The target is a DUF1488 domain-containing protein from an unclassified Nitratireductor.

Target sequence, possibly one domain of the protein: MMVLDFPNKARSYDRNRRCVRFLGYDGLFEVSFFVQANALVSTENGINEGELLQVFDGARGTVYDAARKVYARGRQAAYLVTAKDF

Starting nanobody, numbered sequentially along the chain: QVQLVETGGGLVQAGGSLRLSCAASGRPVSTLHIAWFRQAPGTEREFVALINTEGGTNYADSVKGRFVISRDNDKNMAYLQMNSLKSEDTAIYYCGADTKGRYLFSPFESHYDYWGQGTQVTVSS

Predicted structure:
Amino acid sequence: MMVLDFPNKARSYDRNRRCVRFLGYDGLFEVSFFVQANALVSTENGINEGELLQVFDGARGTVYDAARKVYARGRQAAYLVTAKDF
Amino acid sequence: QVQLVETGGGLVQAGGSLRLSCAASGRPVSTLHIAWFRQAPGTEREFVALINTEGGTNYADSVKGRFVISRDNDKNMAYLQMNSLKSEDTAIYYCGADTKGRYLFSPFESHYDYWGQGTQVTVSS
């Protein structure tokens, strides 16, 4: 029974990774997630970071579902969600 | 230039189902992000569901698990299957298209640049 949940709504854009960073929880354990910007936008040129984060906020359910699939593949220090995971 | 026409609205009992259709013309539906929004009297237009050019979907929390968006590229149509309808689902439903395609999962009305006329859905208890 998977109990990965996302009660902490903190998120930020990581320019070097070109990802939105967010947090999940497996019980008490904090789990780091990244979703690639190119899974949320069709081109990365001229990304408005504020607008991208707003879109992330409006797509959280979809992103979290993808994150649960990635998490189920096995234990890692941090998890990367890509366009293929949607 | 894109034109969108919604059909399939009507009166339905609570717990019932209804399928809305959005006929697109001017561009293939496969090149558009298509979304359904709804508006009840005295409220702002609310995001319901989207299907993007990649086939990815996003749903408002209030409809997730009850509504299913889909498309038929051969017929140039998008559909919203609405199940387990509640009185709270009563609204005018609008089909919108994002022709610019910048954001793949955007629920924001301002990202959609073409709209249909709307179709009324009324759920009676």
């Amino acid at each position: 029974m998977m109990v990965l949940d996302f009660p902490n709504k903190a998120r930020s854009y990581d320019r070097n990774r070109r990802c939105v960073r967010f947090l999940g929880y497996d019980g008490l354990f904090e789990v780091s997630f990244f979703v690639q910007a190119n899974a949320l936008v069709s081109t990365e040129n001229g990304i408005n970071e504020g607008e991208l984060l707003q879109v992330f906020d409006g797509a959280r359910g979809t992103v979290y579902d993808a994150a649960r699939k990635v998490y189920a593949r096995g234990r890692q220090a941090a998890y990367l969600v890509t366009a293929k995971d949607f | 230039q894109v034109q969108l026409v919604e059909t399939g609205g009507g009166l339905v009992q609570a717990g019932g189902s209804l399928r809305l259709s959005c006929a697109a013309s001017g561009r293939p539906v496969s090149t558009l992000h298509i979304a359904w929004f709804r508006q009840a009297p005295g409220t702002e237009r609310e995001f319901v569901a989207l299907i993007n050019t990649e086939g990815g979907t996003n749903y408002a929390d209030s409809v997730k698990g009850r509504f299913v968006i889909s498309r038929d590229n051969d017929k140039n149509m998008a559909y919203l299957q609405m199940n387990s309808l509640k009185s709270e689902d009563t609204a005018i439903y609008y089909c919108g298209a994002d022709t610019k395609g910048r954001y793949l999962f955007s629920p924001f009305e301002s990202h959609y640049d073409y709209w249909g006329q709307g179709t009324q859905v009324t759920v009676s208890s």

Every structure and every effect on binding described here comes from computer prediction, and none has been measured.

The first variant is Y103D, in the nanobody's CDR3 loop. Tyr103 packs against the target's Val41, Glu51, Leu52 and Val55 and hydrogen bonds to Glu51. Compared with the starting design, our baseline, the mutation is predicted to impair binding severely. No reliable pose emerges, probably because aspartate cannot cover the hydrophobic patch and brings a negative charge close to Glu51.

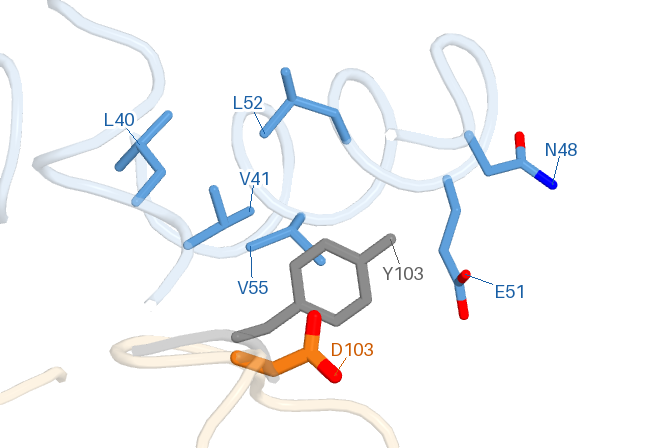
Y103D laid onto the baseline pose near target Val41, Glu51, Leu52 and Val55, with the old side chain gray, the new one orange and the target's residues blue. Each close-up shows one of several predicted models, with close polar atoms joined by dashes; the discussion ignores those that don't recur across predictions.

N58W changes CDR2, where Asn58 rests on the target's Ala59 and hydrogen bonds to its Thr62 and the backbone of its Gly58. Predicted binding is greatly impaired, and the nanobody's placement becomes uncertain. Tryptophan is likely unable to reproduce the small amide's bonds so close to the target helix.

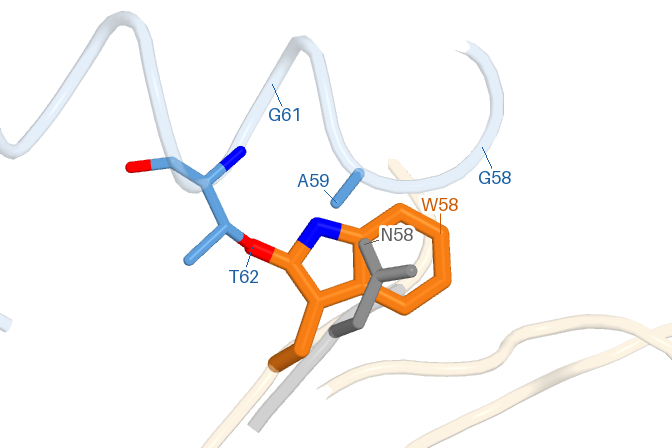
N58W beside target Gly58, Ala59, Gly61 and Thr62.

In CDR3, L104V shortens a leucine that lies against the target's Leu40 and Val41 and pairs with Leu40 backbone to backbone. This is predicted to impair binding sharply, leaving no trustworthy pose. Valine is still hydrophobic, but it branches close to the main chain and may lack the reach this surface needs.

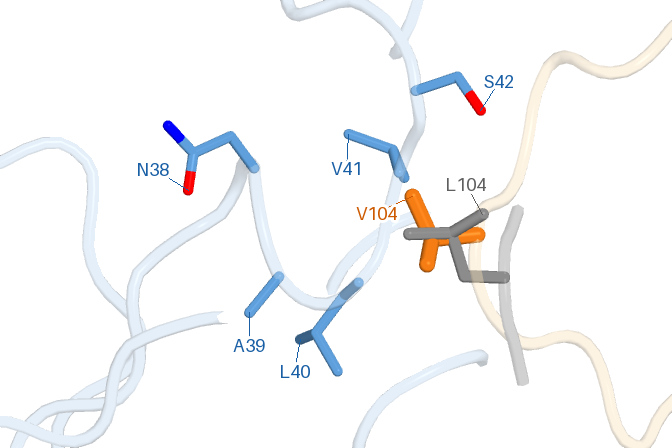
L104V with the target stretch from Asn38 to Ser42.

N58Q adds one carbon to the binder side chain that bonds to the target's Gly58 and Thr62. The prediction is a large impairment of binding, with no dependable pose. Since the amide group is retained, its exact position seems to matter.

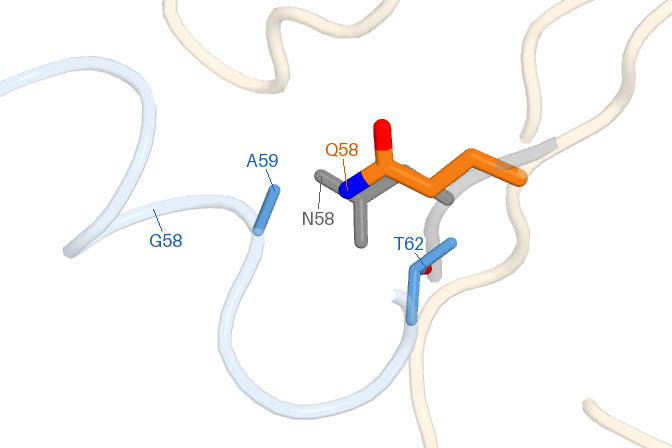
N58Q next to target Gly58, Ala59 and Thr62.

N58T replaces the same asparagine, and its hydrogen bonds to the target helix, with a compact hydroxyl-bearing residue. Binding is predicted to be heavily impaired, and the complex cannot be modelled with confidence. Being small and polar is apparently not enough, perhaps because threonine cannot span both partners.

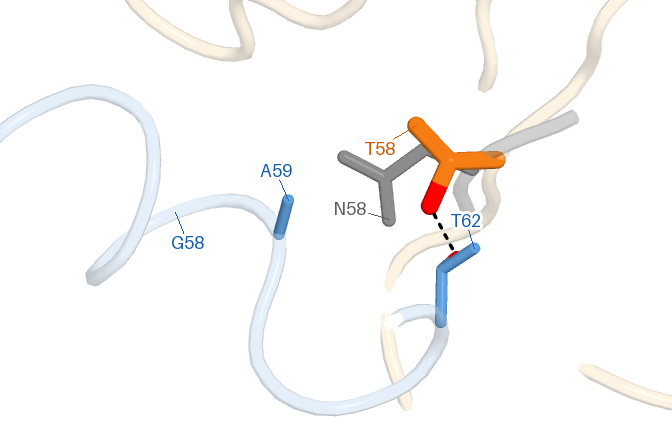
N58T facing target Gly58, Ala59 and Thr62.

G101I adds a branched side chain to a CDR3 glycine whose backbone hydrogen bonds to the target's Ser42. The mutation is predicted to impair binding badly, and no clear pose remains. Glycine can adopt backbone angles that isoleucine cannot, so the loop may need it to hold its shape.

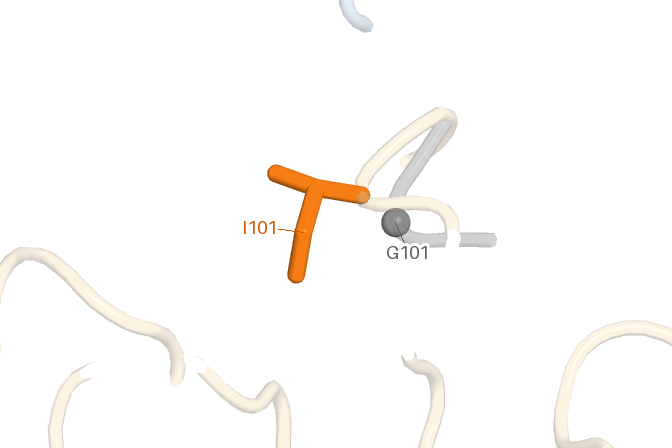
G101I in close-up, with no target residue near enough to be drawn.

Y59G/F108Y combines two mutations. Tyr59 in CDR2 only grazes the target's Thr62, while Phe108 in CDR3 packs on its Gln54 and Val55. Together they are predicted to impair binding substantially.

The binder's Gly59 has no lasting contact. Tyr108 trades the target's Val55 for Gly58 and hydrogen bonds to the backbones of Gln54 and Gly58. Elsewhere, the binder's Leu104 picks up target Ala39, but its Asn58 leaves Ala59, its Gly101 loses the bond to Ser42 and its Arg102 the bond to Asn45. The new bonds may come at the price of a shifted interface, though neither mutation can be blamed alone.

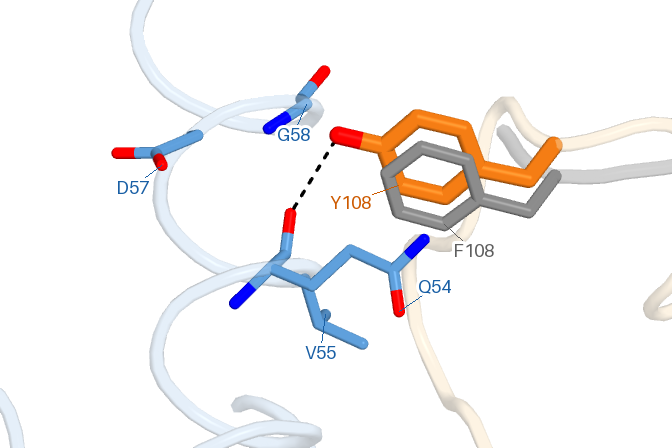
F108Y among target Gln54, Val55, Asp57 and Gly58.

Next comes E54K/R102K. Glu54 in CDR2 has no steady contact with the target, whereas Arg102 in CDR3 pairs its backbone with the target's Ser42 and hydrogen bonds to the backbones of Asn45 and Gly46. The pair is predicted to improve binding and becomes the baseline.

Lys102 keeps the Ser42 pairing and swaps the Asn45 and Gly46 bonds for a salt bridge to the target's Glu51, on which the binder's His111 no longer packs. Lys54 makes no steady contact either. The salt bridge is a tempting explanation, but this variant cannot separate the two mutations.

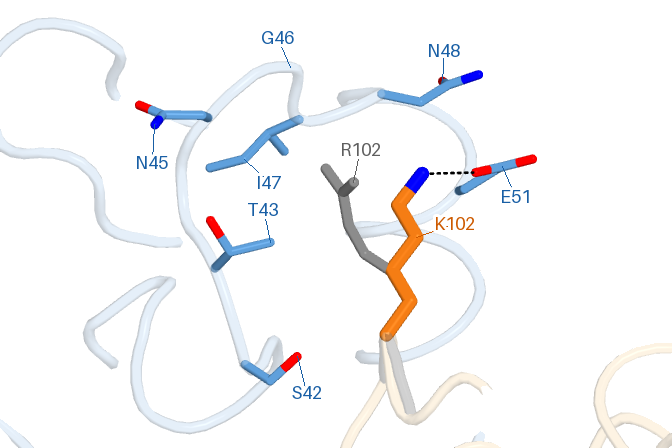
R102K with target Ser42, Asn45, Gly46 and Glu51.

Y103F/P107A removes the hydroxyl through which the binder's Tyr103 bonds to target Glu51, and replaces Pro107, a CDR3 residue resting on target Gly58. A steep impairment of binding is predicted. Phe103 still packs on Val41, Glu51 and Val55 but makes no hydrogen bond, and Ala107 hardly reaches Gly58, although the binder's Phe105 gains target Ala59. The missing bond, the loss of proline's rigidity, or both could be responsible.

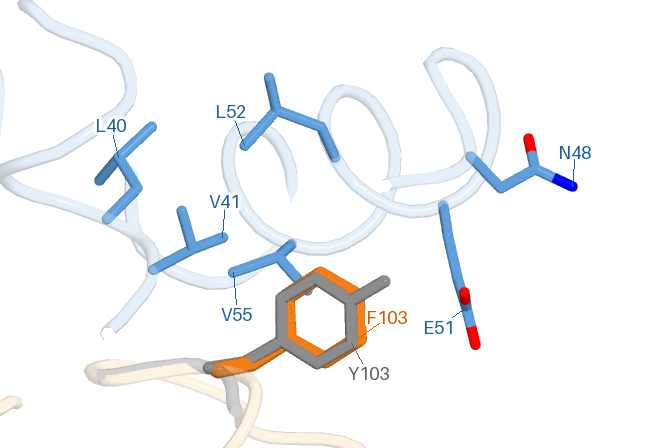
Y103F surrounded by target Val41, Glu51, Leu52 and Val55.

K102R restores arginine in place of the lysine that pairs with target Ser42 and forms a salt bridge with Glu51, while keeping the binder's Lys54. Predicted binding is essentially unchanged, so the baseline retains Lys102.

Arg102 keeps the Ser42 pairing and returns to the Asn45 and Gly46 backbones, and the binder's His111 packs on Glu51 again. Either basic residue seems to serve, which points to E54K as the source of the earlier gain. Direct contacts do not explain that, though a longer-range effect of the reversed charge is possible.

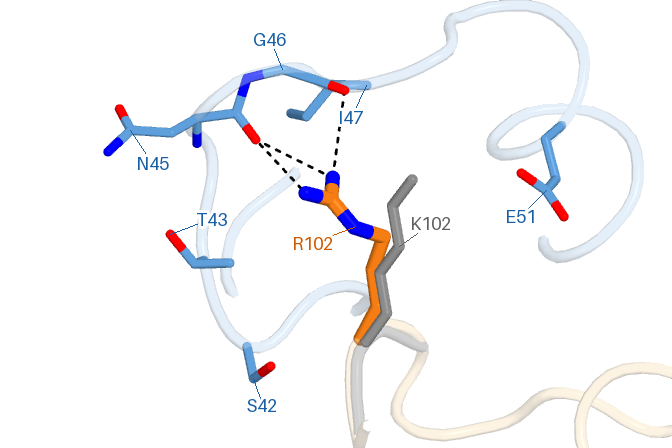
K102R near target Ser42, Asn45, Gly46 and Glu51.

F108L exchanges the CDR3 ring lying on the target's Gln54 and Val55 for a smaller aliphatic side chain. It is predicted to improve binding and joins the baseline. Leu108 itself touches only Gln54, but other binder residues gain packing: Tyr103 on target Leu52, Ser106 on Val55 and His111 on Glu51. Less bulk at position 108 may let the rest of the loop settle against the helix.

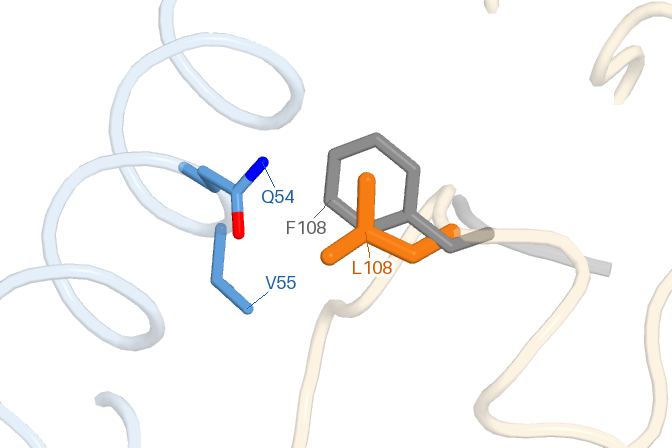
F108L against target Gln54 and Val55.

S106Y enlarges the CDR3 serine that now touches the target's Val55. The variant is predicted to impair binding drastically and yields no credible pose. There is probably too little room for a ring between the loop and the helix.

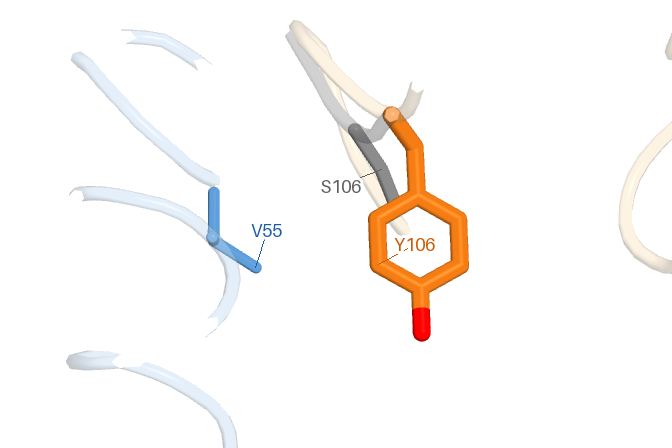
S106Y alongside target Val55.

With L104W, tryptophan replaces the binder leucine that covers target Leu40 and Val41 and pairs with the Leu40 backbone. Binding is predicted to improve, and Trp104 is carried into the baseline. It preserves those contacts and extends its packing to Ser42, while the binder's Ser106 lets go of Val55. Taken with the valine result, this suggests that the site rewards a side chain with reach and a broad hydrophobic face.

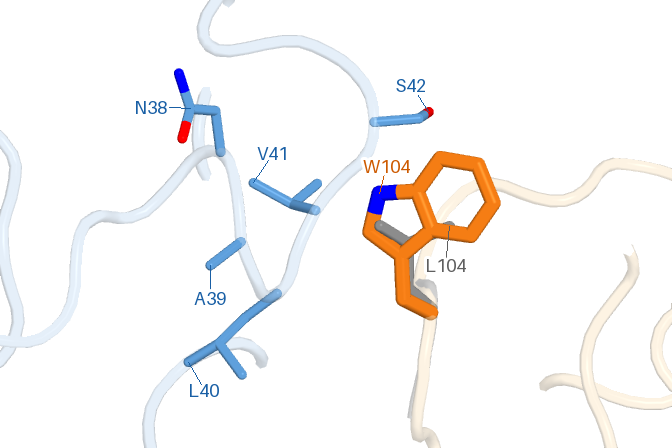
L104W over target Leu40, Val41 and Ser42.

Y103S keeps a hydroxyl but removes the binder ring that sits on target Val41, Glu51, Leu52 and Val55. The predicted result is a major impairment of binding. Ser103 bonds to the target's Leu40 backbone instead of Glu51, and the loop rearranges. The binder's Lys100, Lys102 and Phe105 find new contacts with Asn45, Ile47 and Leu40, respectively, while Gly101 and Lys102 each lose a bond to Ser42. The hydroxyl appears to need the ring to carry it to Glu51.

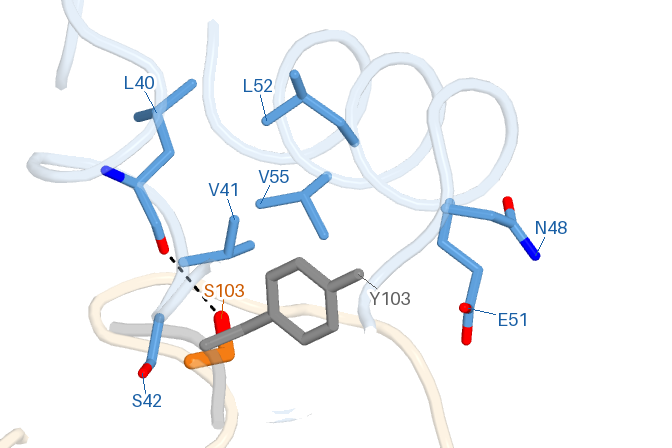
Y103S with target Leu40, Val41, Glu51, Leu52 and Val55.

Y103A reduces the same tyrosine to a methyl group, giving up both its packing and its bond to target Glu51. This is predicted to impair binding markedly. Ala103 merely brushes the target's Leu40. The binder's Lys102, Phe105 and Ser106 make new contacts, but its Gly101 loses target Ser42, Lys102 leaves Val41, and framework residue Lys64 loses its bond to the Gly61 backbone. Changes that widespread suggest that Tyr103 anchors the whole pose.

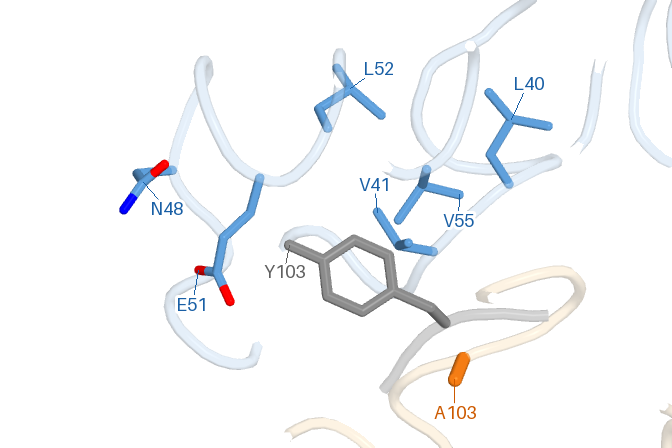
Y103A near target Val41, Glu51, Leu52 and Val55.

F105L alters the CDR3 phenylalanine that packs on the target's Thr62 and Phe86. It is predicted to impair binding, though less severely than the mutations at Tyr103. Leu105 keeps Phe86 but touches Ala59 in place of Thr62, and the binder's Ser106 regains Val55. Leucine likely supplies some of the hydrophobic contact without matching the ring's span.

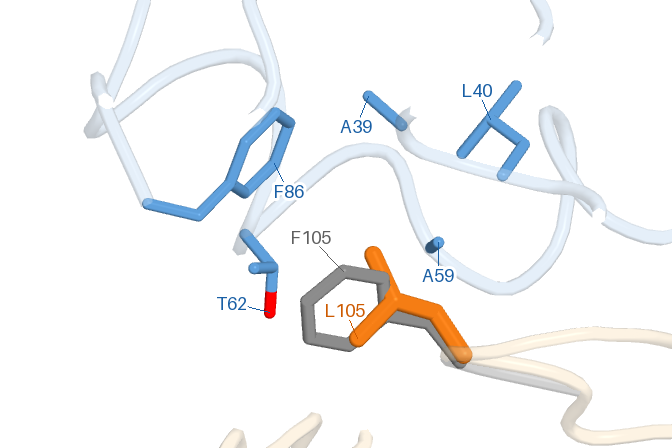
F105L among target Ala59, Thr62 and Phe86.

Y103N/P107L changes both the binder tyrosine that covers the target's Val41, Glu51, Leu52 and Val55 and the proline now lying on Val55 and Gly58. Predicted binding is profoundly impaired, with no convincing pose. Losing the tyrosine could be sufficient, judging by the single mutations there, so the effect of Leu107 remains unknown.

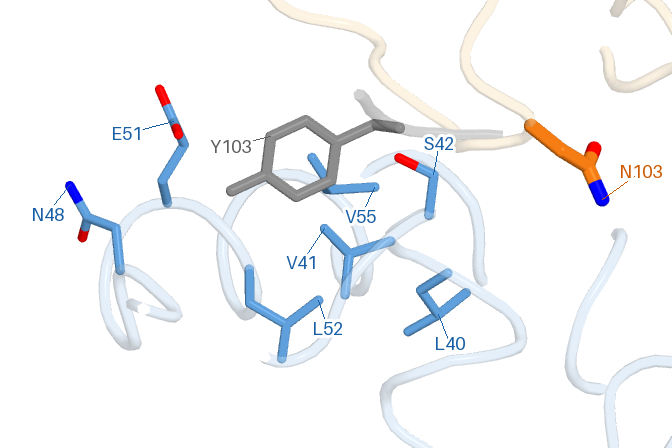
Y103N laid onto the baseline pose, with target Val41, Glu51, Leu52 and Val55.

N58Y puts a phenol in place of the CDR2 amide that touches target Ala59 and bonds to Gly58 and Thr62. The mutation is predicted to impair binding by a wide margin. Tyr58 still bonds to the Gly58 backbone and packs on Ala59, but it only packs on Thr62. The binder's Thr57 also loses its backbone bond to Thr62, and its Lys64 the bond to Gly61. As with the other replacements, the likely problem is that asparagine's particular fit within this polar network is lost.

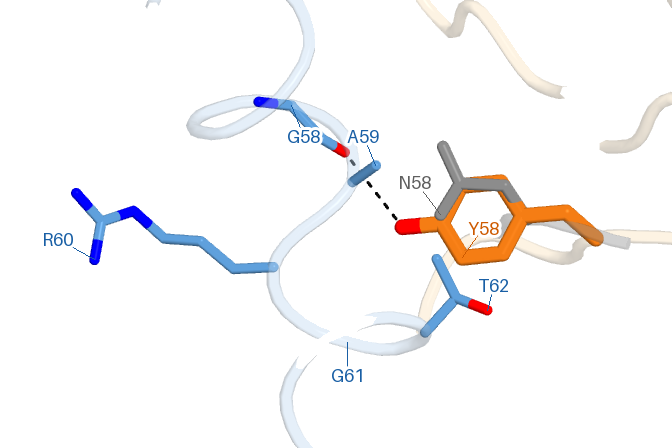
N58Y against target Gly58, Ala59, Gly61 and Thr62.

W104K/H111Y replaces two CDR3 residues: Trp104, spread over the target's Leu40, Val41 and Ser42, and His111, which packs on and hydrogen bonds to Glu51. The combination is predicted to impair binding considerably.

Lys104 keeps the Leu40 pairing, packs from Ala39 to Val41 and bonds to the Asn38 backbone, but no longer covers Ser42. Tyr111 retains the Glu51 bond without the packing, and the binder's Lys102 loses Val41 and a bond to Ser42. A looser grip on this target loop is a plausible cause, but the two mutations cannot be told apart.

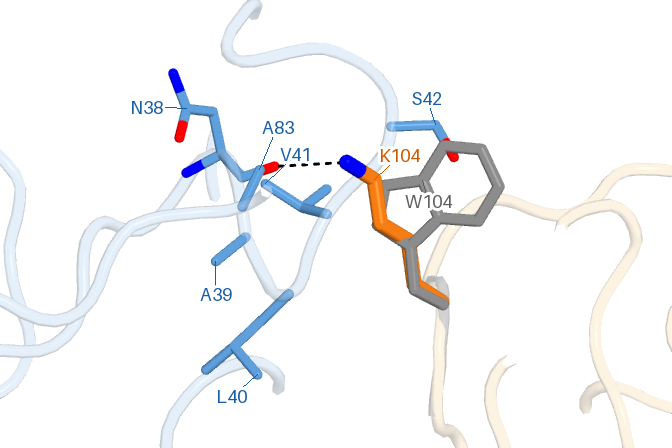
W104K along the target stretch from Asn38 to Ser42.

The best design overall is the baseline carrying E54K/R102K/L104W/F108L. It has a confidently modelled interface and is predicted to bind far better than the starting nanobody.

Final sequence: QVQLVETGGGLVQAGGSLRLSCAASGRPVSTLHIAWFRQAPGTEREFVALINTKGGTNYADSVKGRFVISRDNDKNMAYLQMNSLKSEDTAIYYCGADTKGKYWFSPLESHYDYWGQGTQVTVSS

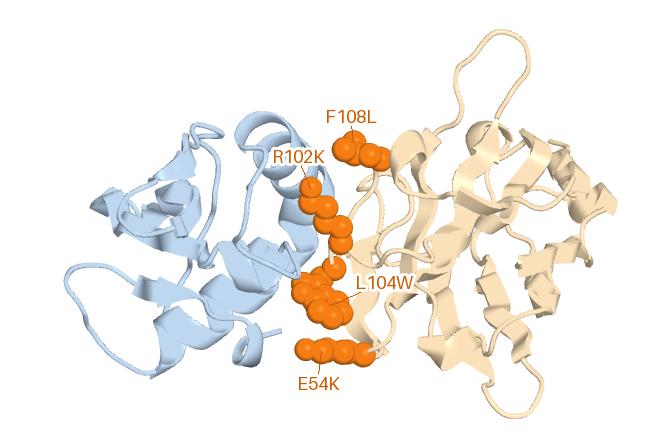
The whole final complex, with the target pale blue, the nanobody pale orange and the side chains that differ from the start as orange spheres.

For this target, the predictions favor an interface centered on CDR3. Binder position 103 needs tyrosine, with a ring for the target's Val41, Leu52 and Val55 and a hydroxyl for Glu51. Position 104 does best with a broad hydrophobic side chain such as tryptophan, covering target Leu40 to Ser42, and position 105 prefers phenylalanine against Thr62 and Phe86. Binder position 108 favors leucine over phenylalanine, while 102 accepts lysine or arginine, both of which keep the backbone pairing with target Ser42.

Outside CDR3, the predictions favor asparagine at binder position 58, bonding to the target's Gly58 and Thr62. The binder's Thr57 and Lys64 support it along the same helix, with Lys64 forming a salt bridge to target Asp65. Lysine appears preferable to glutamate at binder position 54, despite making no steady contact. Pro107 and His111 in the binder are reasonable to keep, although neither was changed alone.

The changes to avoid, by these predictions, are shrinking the binder's side chains at 103, 104 or 105, replacing its Asn58 even with a close relative, and adding bulk at Gly101 or Ser106, where the loop seems to need small residues.